# Mutating a minibinder against Listeria ribosome-binding factor A

The target was ribosome-binding factor A from Listeria monocytogenes serotype 4b.

Target sequence: MNVRANRVSEQMKKELGDILNRKIKDPRLGFVTVTGVDVTGDLQEAKVFISILGTDKEKENTLLALAKAHGFIRSEIGRRIRLRKVPEMSFEIDNSIAYGNRIDELLRDLNNDQ

Starting binder: PSEKDLEQMVRDIFEAAGGDNPIGIARGALDTALALPESSLKEFFEIFLKSLRKVFKDDPEKAREILKNVIINVLQMRSQ

This is the structural model for those sequences.
Amino acid sequence: MNVRANRVSEQMKKELGDILNRKIKDPRLGFVTVTGVDVTGDLQEAKVFISILGTDKEKENTLLALAKAHGFIRSEIGRRIRLRKVPEMSFEIDNSIAYGNRIDELLRDLNNDQ
Amino acid sequence: PSEKDLEQMVRDIFEAAGGDNPIGIARGALDTALALPESSLKEFFEIFLKSLRKVFKDDPEKAREILKNVIINVLQMRSQ
């Protein structure tokens, strides 16, 4: 295994969150959460799992907007993460709702302060 | 920022989103939360959740979905 690929995956997850929600100014883009990034051990490919807030139509429009923004997204990743080559990215919708018990714990903690 | 300041920020989020647009609400909340000091985040999210519950009283799962997506993004972007 692959300490480098895991580090790149975590860094890409952070940077893609910022890029997709704060740097793309396409009004058709929905609110995107990056739920995971799997980078291959040779760092050539990255599978990016996303959750999209919105209706099915808004989700479709978001996927189209991401495809149109591919060059911009690749360029931003290359500026932010020091890599010889930016992994080729594919975006897949993660229909799983489970963000894990951690988020549920945070929600309970917020409610207890009421 | 004071509790009154945070309450105004939350009102501004919803107003800018037309009152109940989930994407606009989430986007505004993310931008606001990332500009706040860490010490203010818990109180901000408490106030935000109260407003979400009022706006989405007939669809509480939508309120939770919006909140979860915003919190996950804030935590990811504030991490190293």

All structures and binding outcomes here were computed predictions, not measurements.

## Step 1: R27K/E46R/I72V

Once R27K/E46R/I72V was made, binding was expected to increase over the start. Binder E46 had sat near target D113, so arginine plausibly relieved a charge repulsion, though it only grazed the target. Binder K27 kept the hydrogen bond to the target's L29 backbone, and V72 added target I103 to its packing against T33 and Y99. All three were carried forward, sharing the credit.

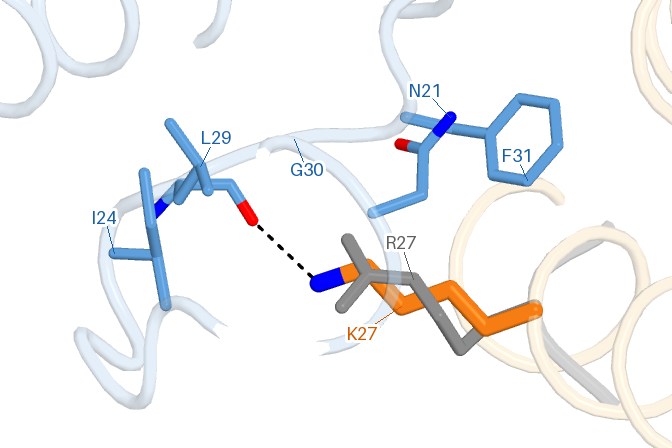
R27K near target L29, G30 and F31, with the old side chain gray, the new one orange and target residues blue. Each close-up shows one of several predicted models, with close polar atoms joined by dashes; only those that persist from model to model count as bonds in the text.

## Step 2: V72I/L75F/Q76N

With V72I/L75F/Q76N, the binder was predicted to bind much like the best design so far, which stayed in place. The larger binder F75 reached target L106 as well as R102 and I103, without evident benefit. Binder I72 and N76 kept their predecessors' partners.

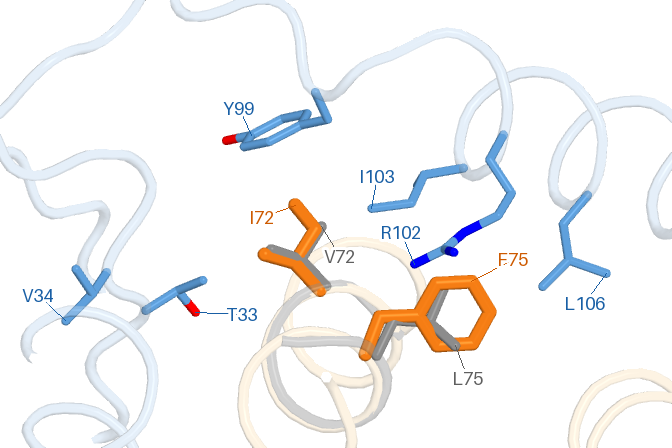
V72I/L75F beside target T33, Y99, R102, I103 and L106.

## Step 3: K27W/L30D/N69Y

With K27W/L30D/N69Y, predicted binding weakened sharply. All three original residues had touched target F31. Putting a charge and two bulky rings around that hydrophobic side chain may have spoiled the fit, but the variant could not be placed reliably enough to tell.

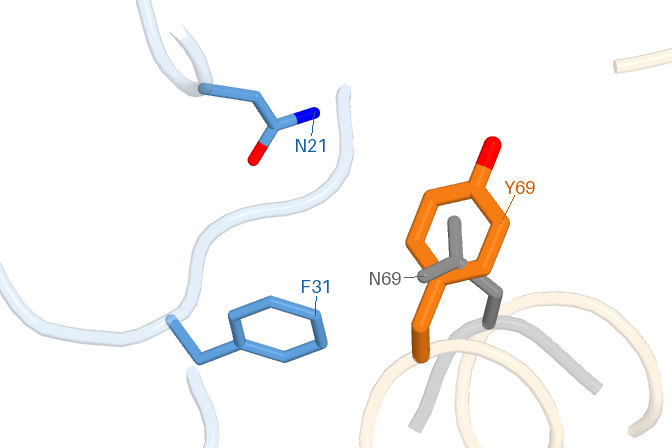
N69Y near target N21 and F31, with the old binder laid onto the new pose.

## Step 4: K27R/V72M/Q76N

As a result of K27R/V72M/Q76N, predicted affinity fell. Binder M72 traded target Y99 for T35 and R102, and binder I23 lost target G30 and E58. These losses may have outweighed a new hydrogen bond from binder R27 to the target's G30 backbone. Binder N76 kept the glutamine's contacts.

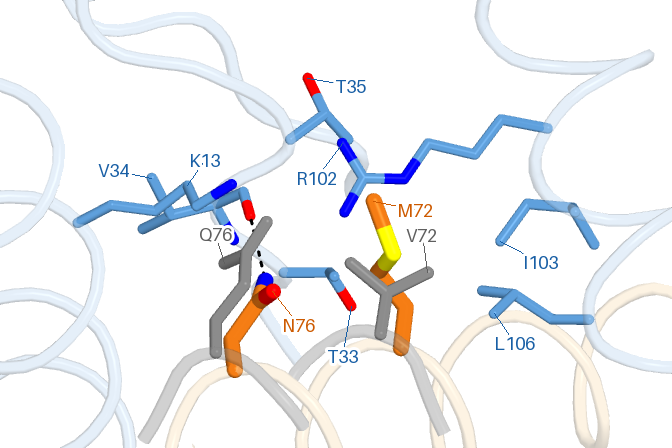
V72M/Q76N among target K13, T33, V34, T35 and R102.

## Step 5: K62L/R64Q/V72I/L75F

Applied to the best design so far, K62L/R64Q/V72I/L75F was modelled as neutral for binding and was not kept. Binder positions 62 and 64 had lacked steady contacts; now L62 brushed target L53 and Q64 hydrogen-bonded to target N111. Binder I72 swapped target I103 for I97, and F75 again reached target L106. Extra contacts did not guarantee a gain.

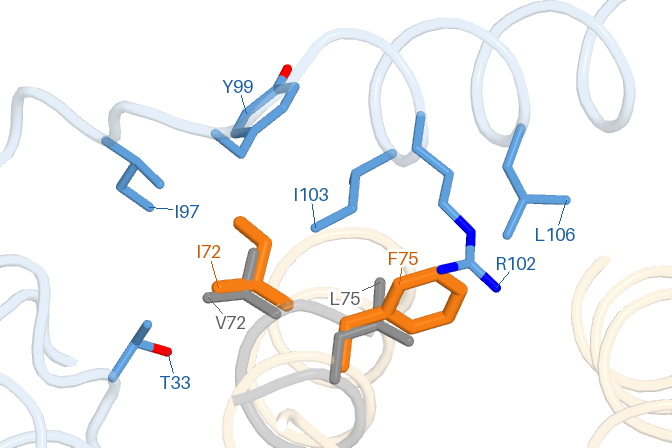
V72I/L75F beside target I97, Y99, I103 and L106.

## Step 6: K27M/N73Y/Q76D

Predicted affinity for K27M/N73Y/Q76D was severely compromised. Binder N73 had hydrogen-bonded to target N21 and T33, a job the much larger tyrosine probably could not do. The other two replaced residues had bonded to the target backbone, and without a trustworthy pose the effects could not be separated.

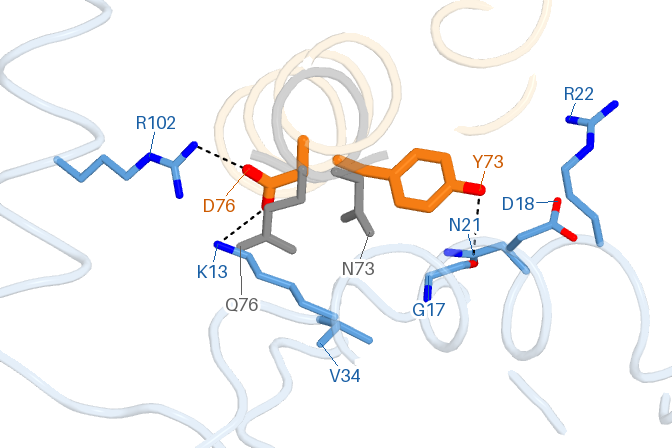
N73Y/Q76D near target K13, D18, N21 and V34.

## Step 7: A26Y/E65L/N73L

Once A26Y/E65L/N73L was introduced, binding was expected to decrease steeply. Binder A26 had rested against target F31, and E65 against target L53. The new pose was uncertain, but leucine cannot make N73's side-chain hydrogen bonds, and tyrosine may have been too large for the alanine's space.

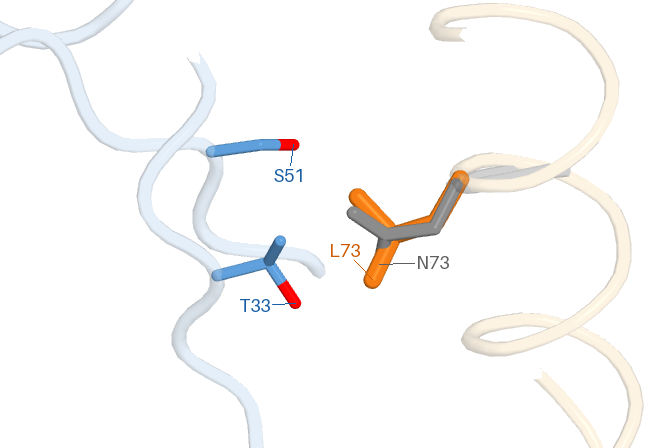
N73L near target T33 and S51, with the old binder superimposed on the new pose.

## Step 8: S51E/K57P/N69H

The S51E/K57P/N69H variant was predicted to bind slightly more tightly, and all three were carried forward. Binder H69 retained the asparagine's contact with target F31 and hydrogen bond to T33, while its ring also reached target S51, I52, L53 and I97. Binder positions 51 and 57 had no steady contacts before or after, making histidine a plausible but unproven cause.

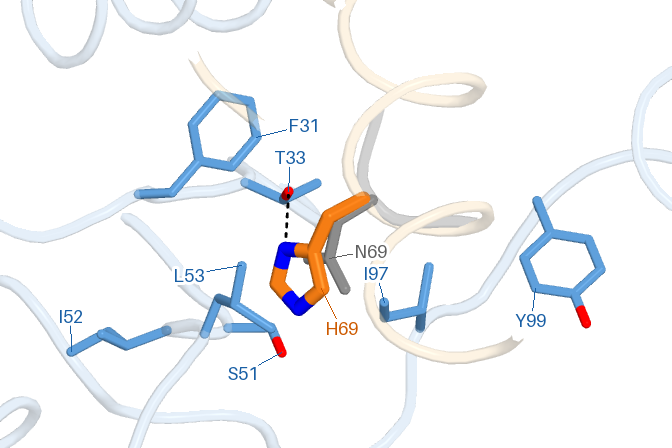
N69H among target F31, T33, S51, I52, L53 and I97.

## Step 9: R64Q/V72I/L75F/Q76N

With R64Q/V72I/L75F/Q76N, predicted binding held steady, so the step 8 design stayed. Binder Q64 again bonded to target N111, F75 added target R102 and L106, and positions 72 and 76 kept their partners. As before, covering more of that target helix brought no net benefit.

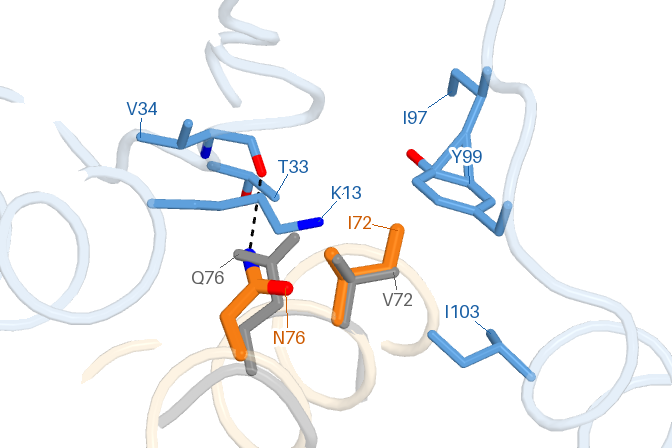
V72I/Q76N beside target K13, T33, V34, Y99 and I103.

## Step 10: H69L/V72I/L75F

As a result of H69L/V72I/L75F, computed affinity dropped. Binder L69 lay against target F31, T33 and L53, but lost the histidine's hydrogen bond and wider reach. Binder I72 also lost target I103. The broader packing of binder F75 apparently did not compensate.

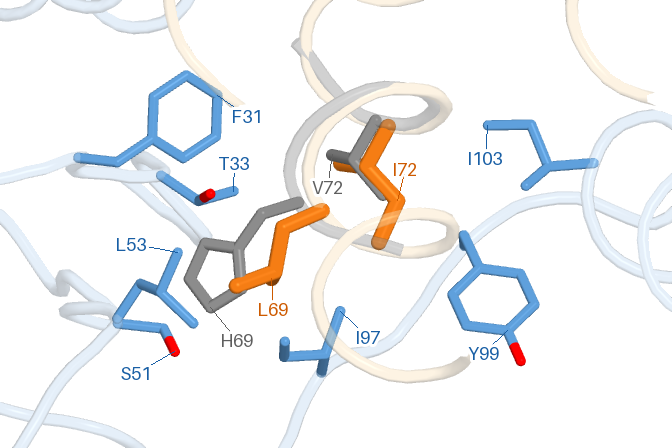
H69L/V72I among target F31, T33, L53, Y99 and I103.

## Step 11: I23T/L30Y/N73T

Applied to the best design so far, I23T/L30Y/N73T was predicted to disfavor binding. Binder Y30 gained a hydrogen bond to target D18, but T23 lost contact with target E58. Binder T73 still bonded to target T33 but no longer to N21, suggesting that threonine was too short to bridge them.

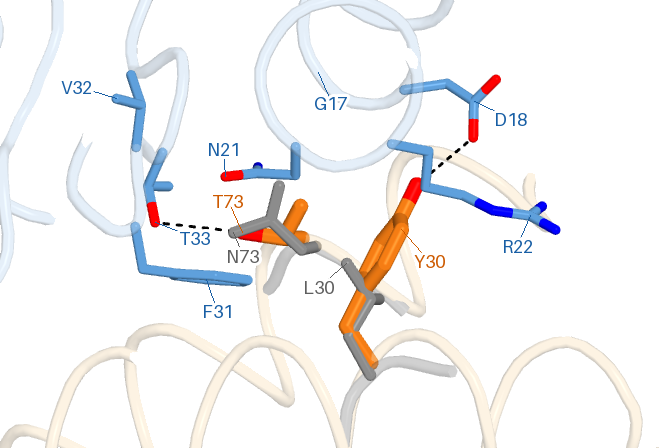
L30Y/N73T near target D18, N21, R22, F31 and T33.

## Step 12: L34E/I66N/K68F/N73I

Modelled affinity for L34E/I66N/K68F/N73I was greatly reduced. The binder shifted, with E34 forming a salt bridge to target R22 while binder D31 lost its own. Binder F68 packed more widely but gave up the hydrogen bond to target Y99. Binder N66 hardly reached target L53, and I73 could not bond to target N21 or T33. The new contacts probably made poor substitutes for the old anchors.

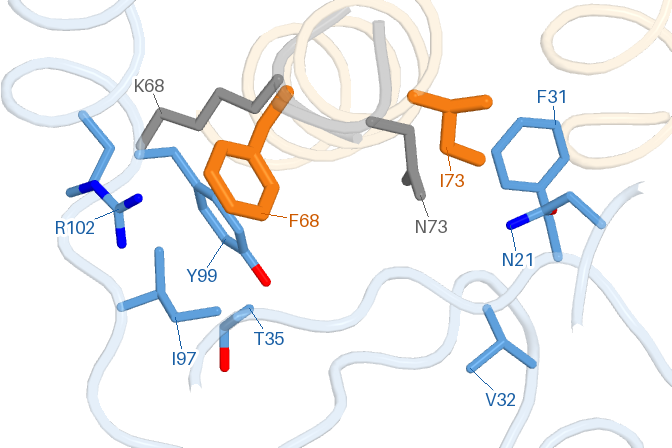
K68F/N73I among target N21, F31, I97, Y99 and R102.

## Step 13: D58N/V72M/Q76N

Once D58N/V72M/Q76N was made, binding was expected to stay level, and the variant was set aside. Binder position 58 still had no steady contact, and positions 72 and 76 kept their partners. Unlike in step 4, methionine held on to target Y99, so its fit seemed to depend on context.

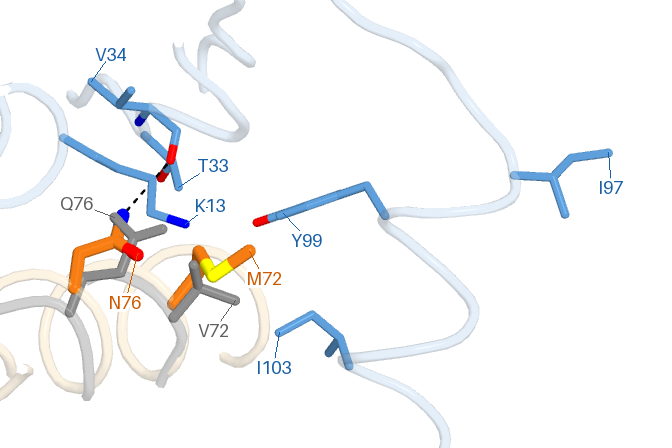
V72M/Q76N beside target K13, T33, V34, Y99 and I103.

## Step 14: P57K/H69L/V72I/Q76N

The P57K/H69L/V72I/Q76N variant was predicted to bind more tightly and became the best design so far. Binder L69 made the same reduced contacts as in step 10, but this time I72 kept target I103. Binder N76 added a hydrogen bond to target Y99 while holding K13 and the V34 backbone, and binder K57 had no steady partner.

The new bond may have helped, yet Q76N had accompanied no gain earlier, so the credit belonged to the combination.

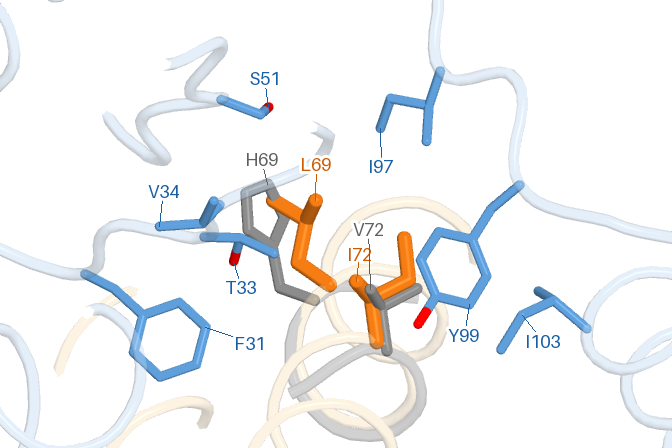
H69L/V72I among target F31, T33, Y99 and I103.

## Step 15: A26M/R46V/R53N/N76Y

With A26M/R46V/R53N/N76Y, predicted binding weakened drastically. The mutations removed binder R46, which had formed a salt bridge with target D113, and binder R53, which had bonded to target N111. Added bulk at positions 26 and 76 may also have hurt, though no dependable pose emerged.

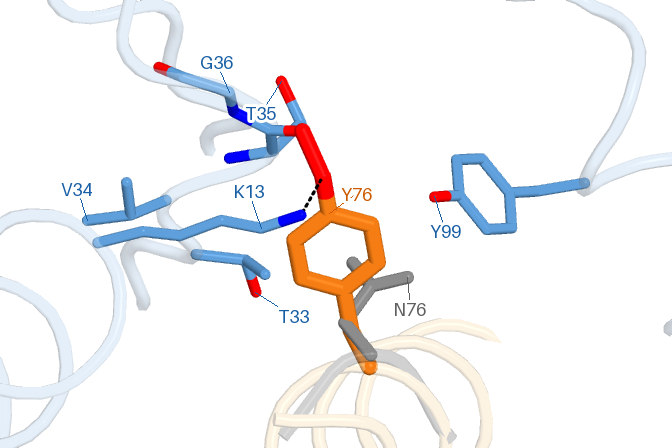
N76Y near target K13, V34 and Y99, with the old binder overlaid on the new pose.

## Step 16: A26F/R46D/N76Q

As a result of A26F/R46D/N76Q, much predicted affinity was lost. The pose was again unreliable. Glutamine had been tolerated at binder position 76 earlier, so likelier causes were phenylalanine crowding target F31 and aspartate repelling target D113.

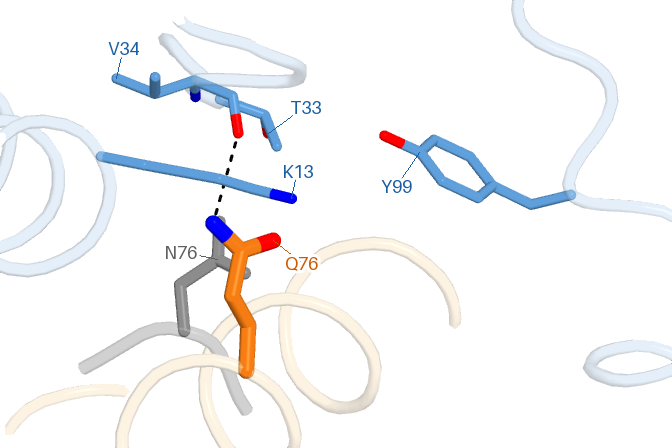
N76Q beside target K13, T33, V34 and Y99.

## The best design and what this target wants

The step 14 design was the best overall, with far better predicted binding than the start. Its net mutations were R27K/E46R/S51E/N69L/Q76N.

Final binder: PSEKDLEQMVRDIFEAAGGDNPIGIAKGALDTALALPESSLKEFFRIFLKELRKVFKDDPEKAREILKLVIINVLNMRSQ

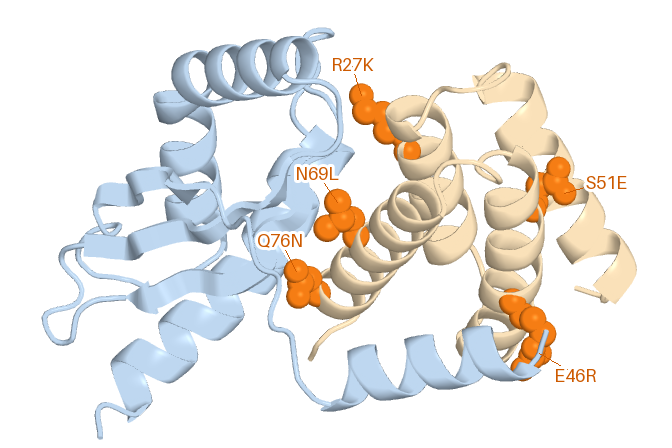
The final complex, with the target pale blue, the binder pale orange and side chains that differ from the start as orange spheres.

The predictions favored hydrophobic packing around target F31 and L53, supplied by binder P22, I23, A26, L30, I66, L69 and V70. Histidine also served at position 69, where leucine's showing depended on the accompanying mutations. Binder position 72 suited valine or isoleucine against target T33, Y99 and I103, while phenylalanine at 75 offered no evident advantage.

They also favored short amides beside that patch: binder N73 bridging target N21, T33 and the V32 backbone, and binder N76 linking target V34 and Y99. Elsewhere, binder K27 bonded to the target's L29 backbone, and binder R46 and R53 met target D113 and N111.

The changes to avoid were replacing N73, enlarging A26 and placing an acid at binder position 46. Each consistently accompanied weaker predicted binding, although none was tested alone.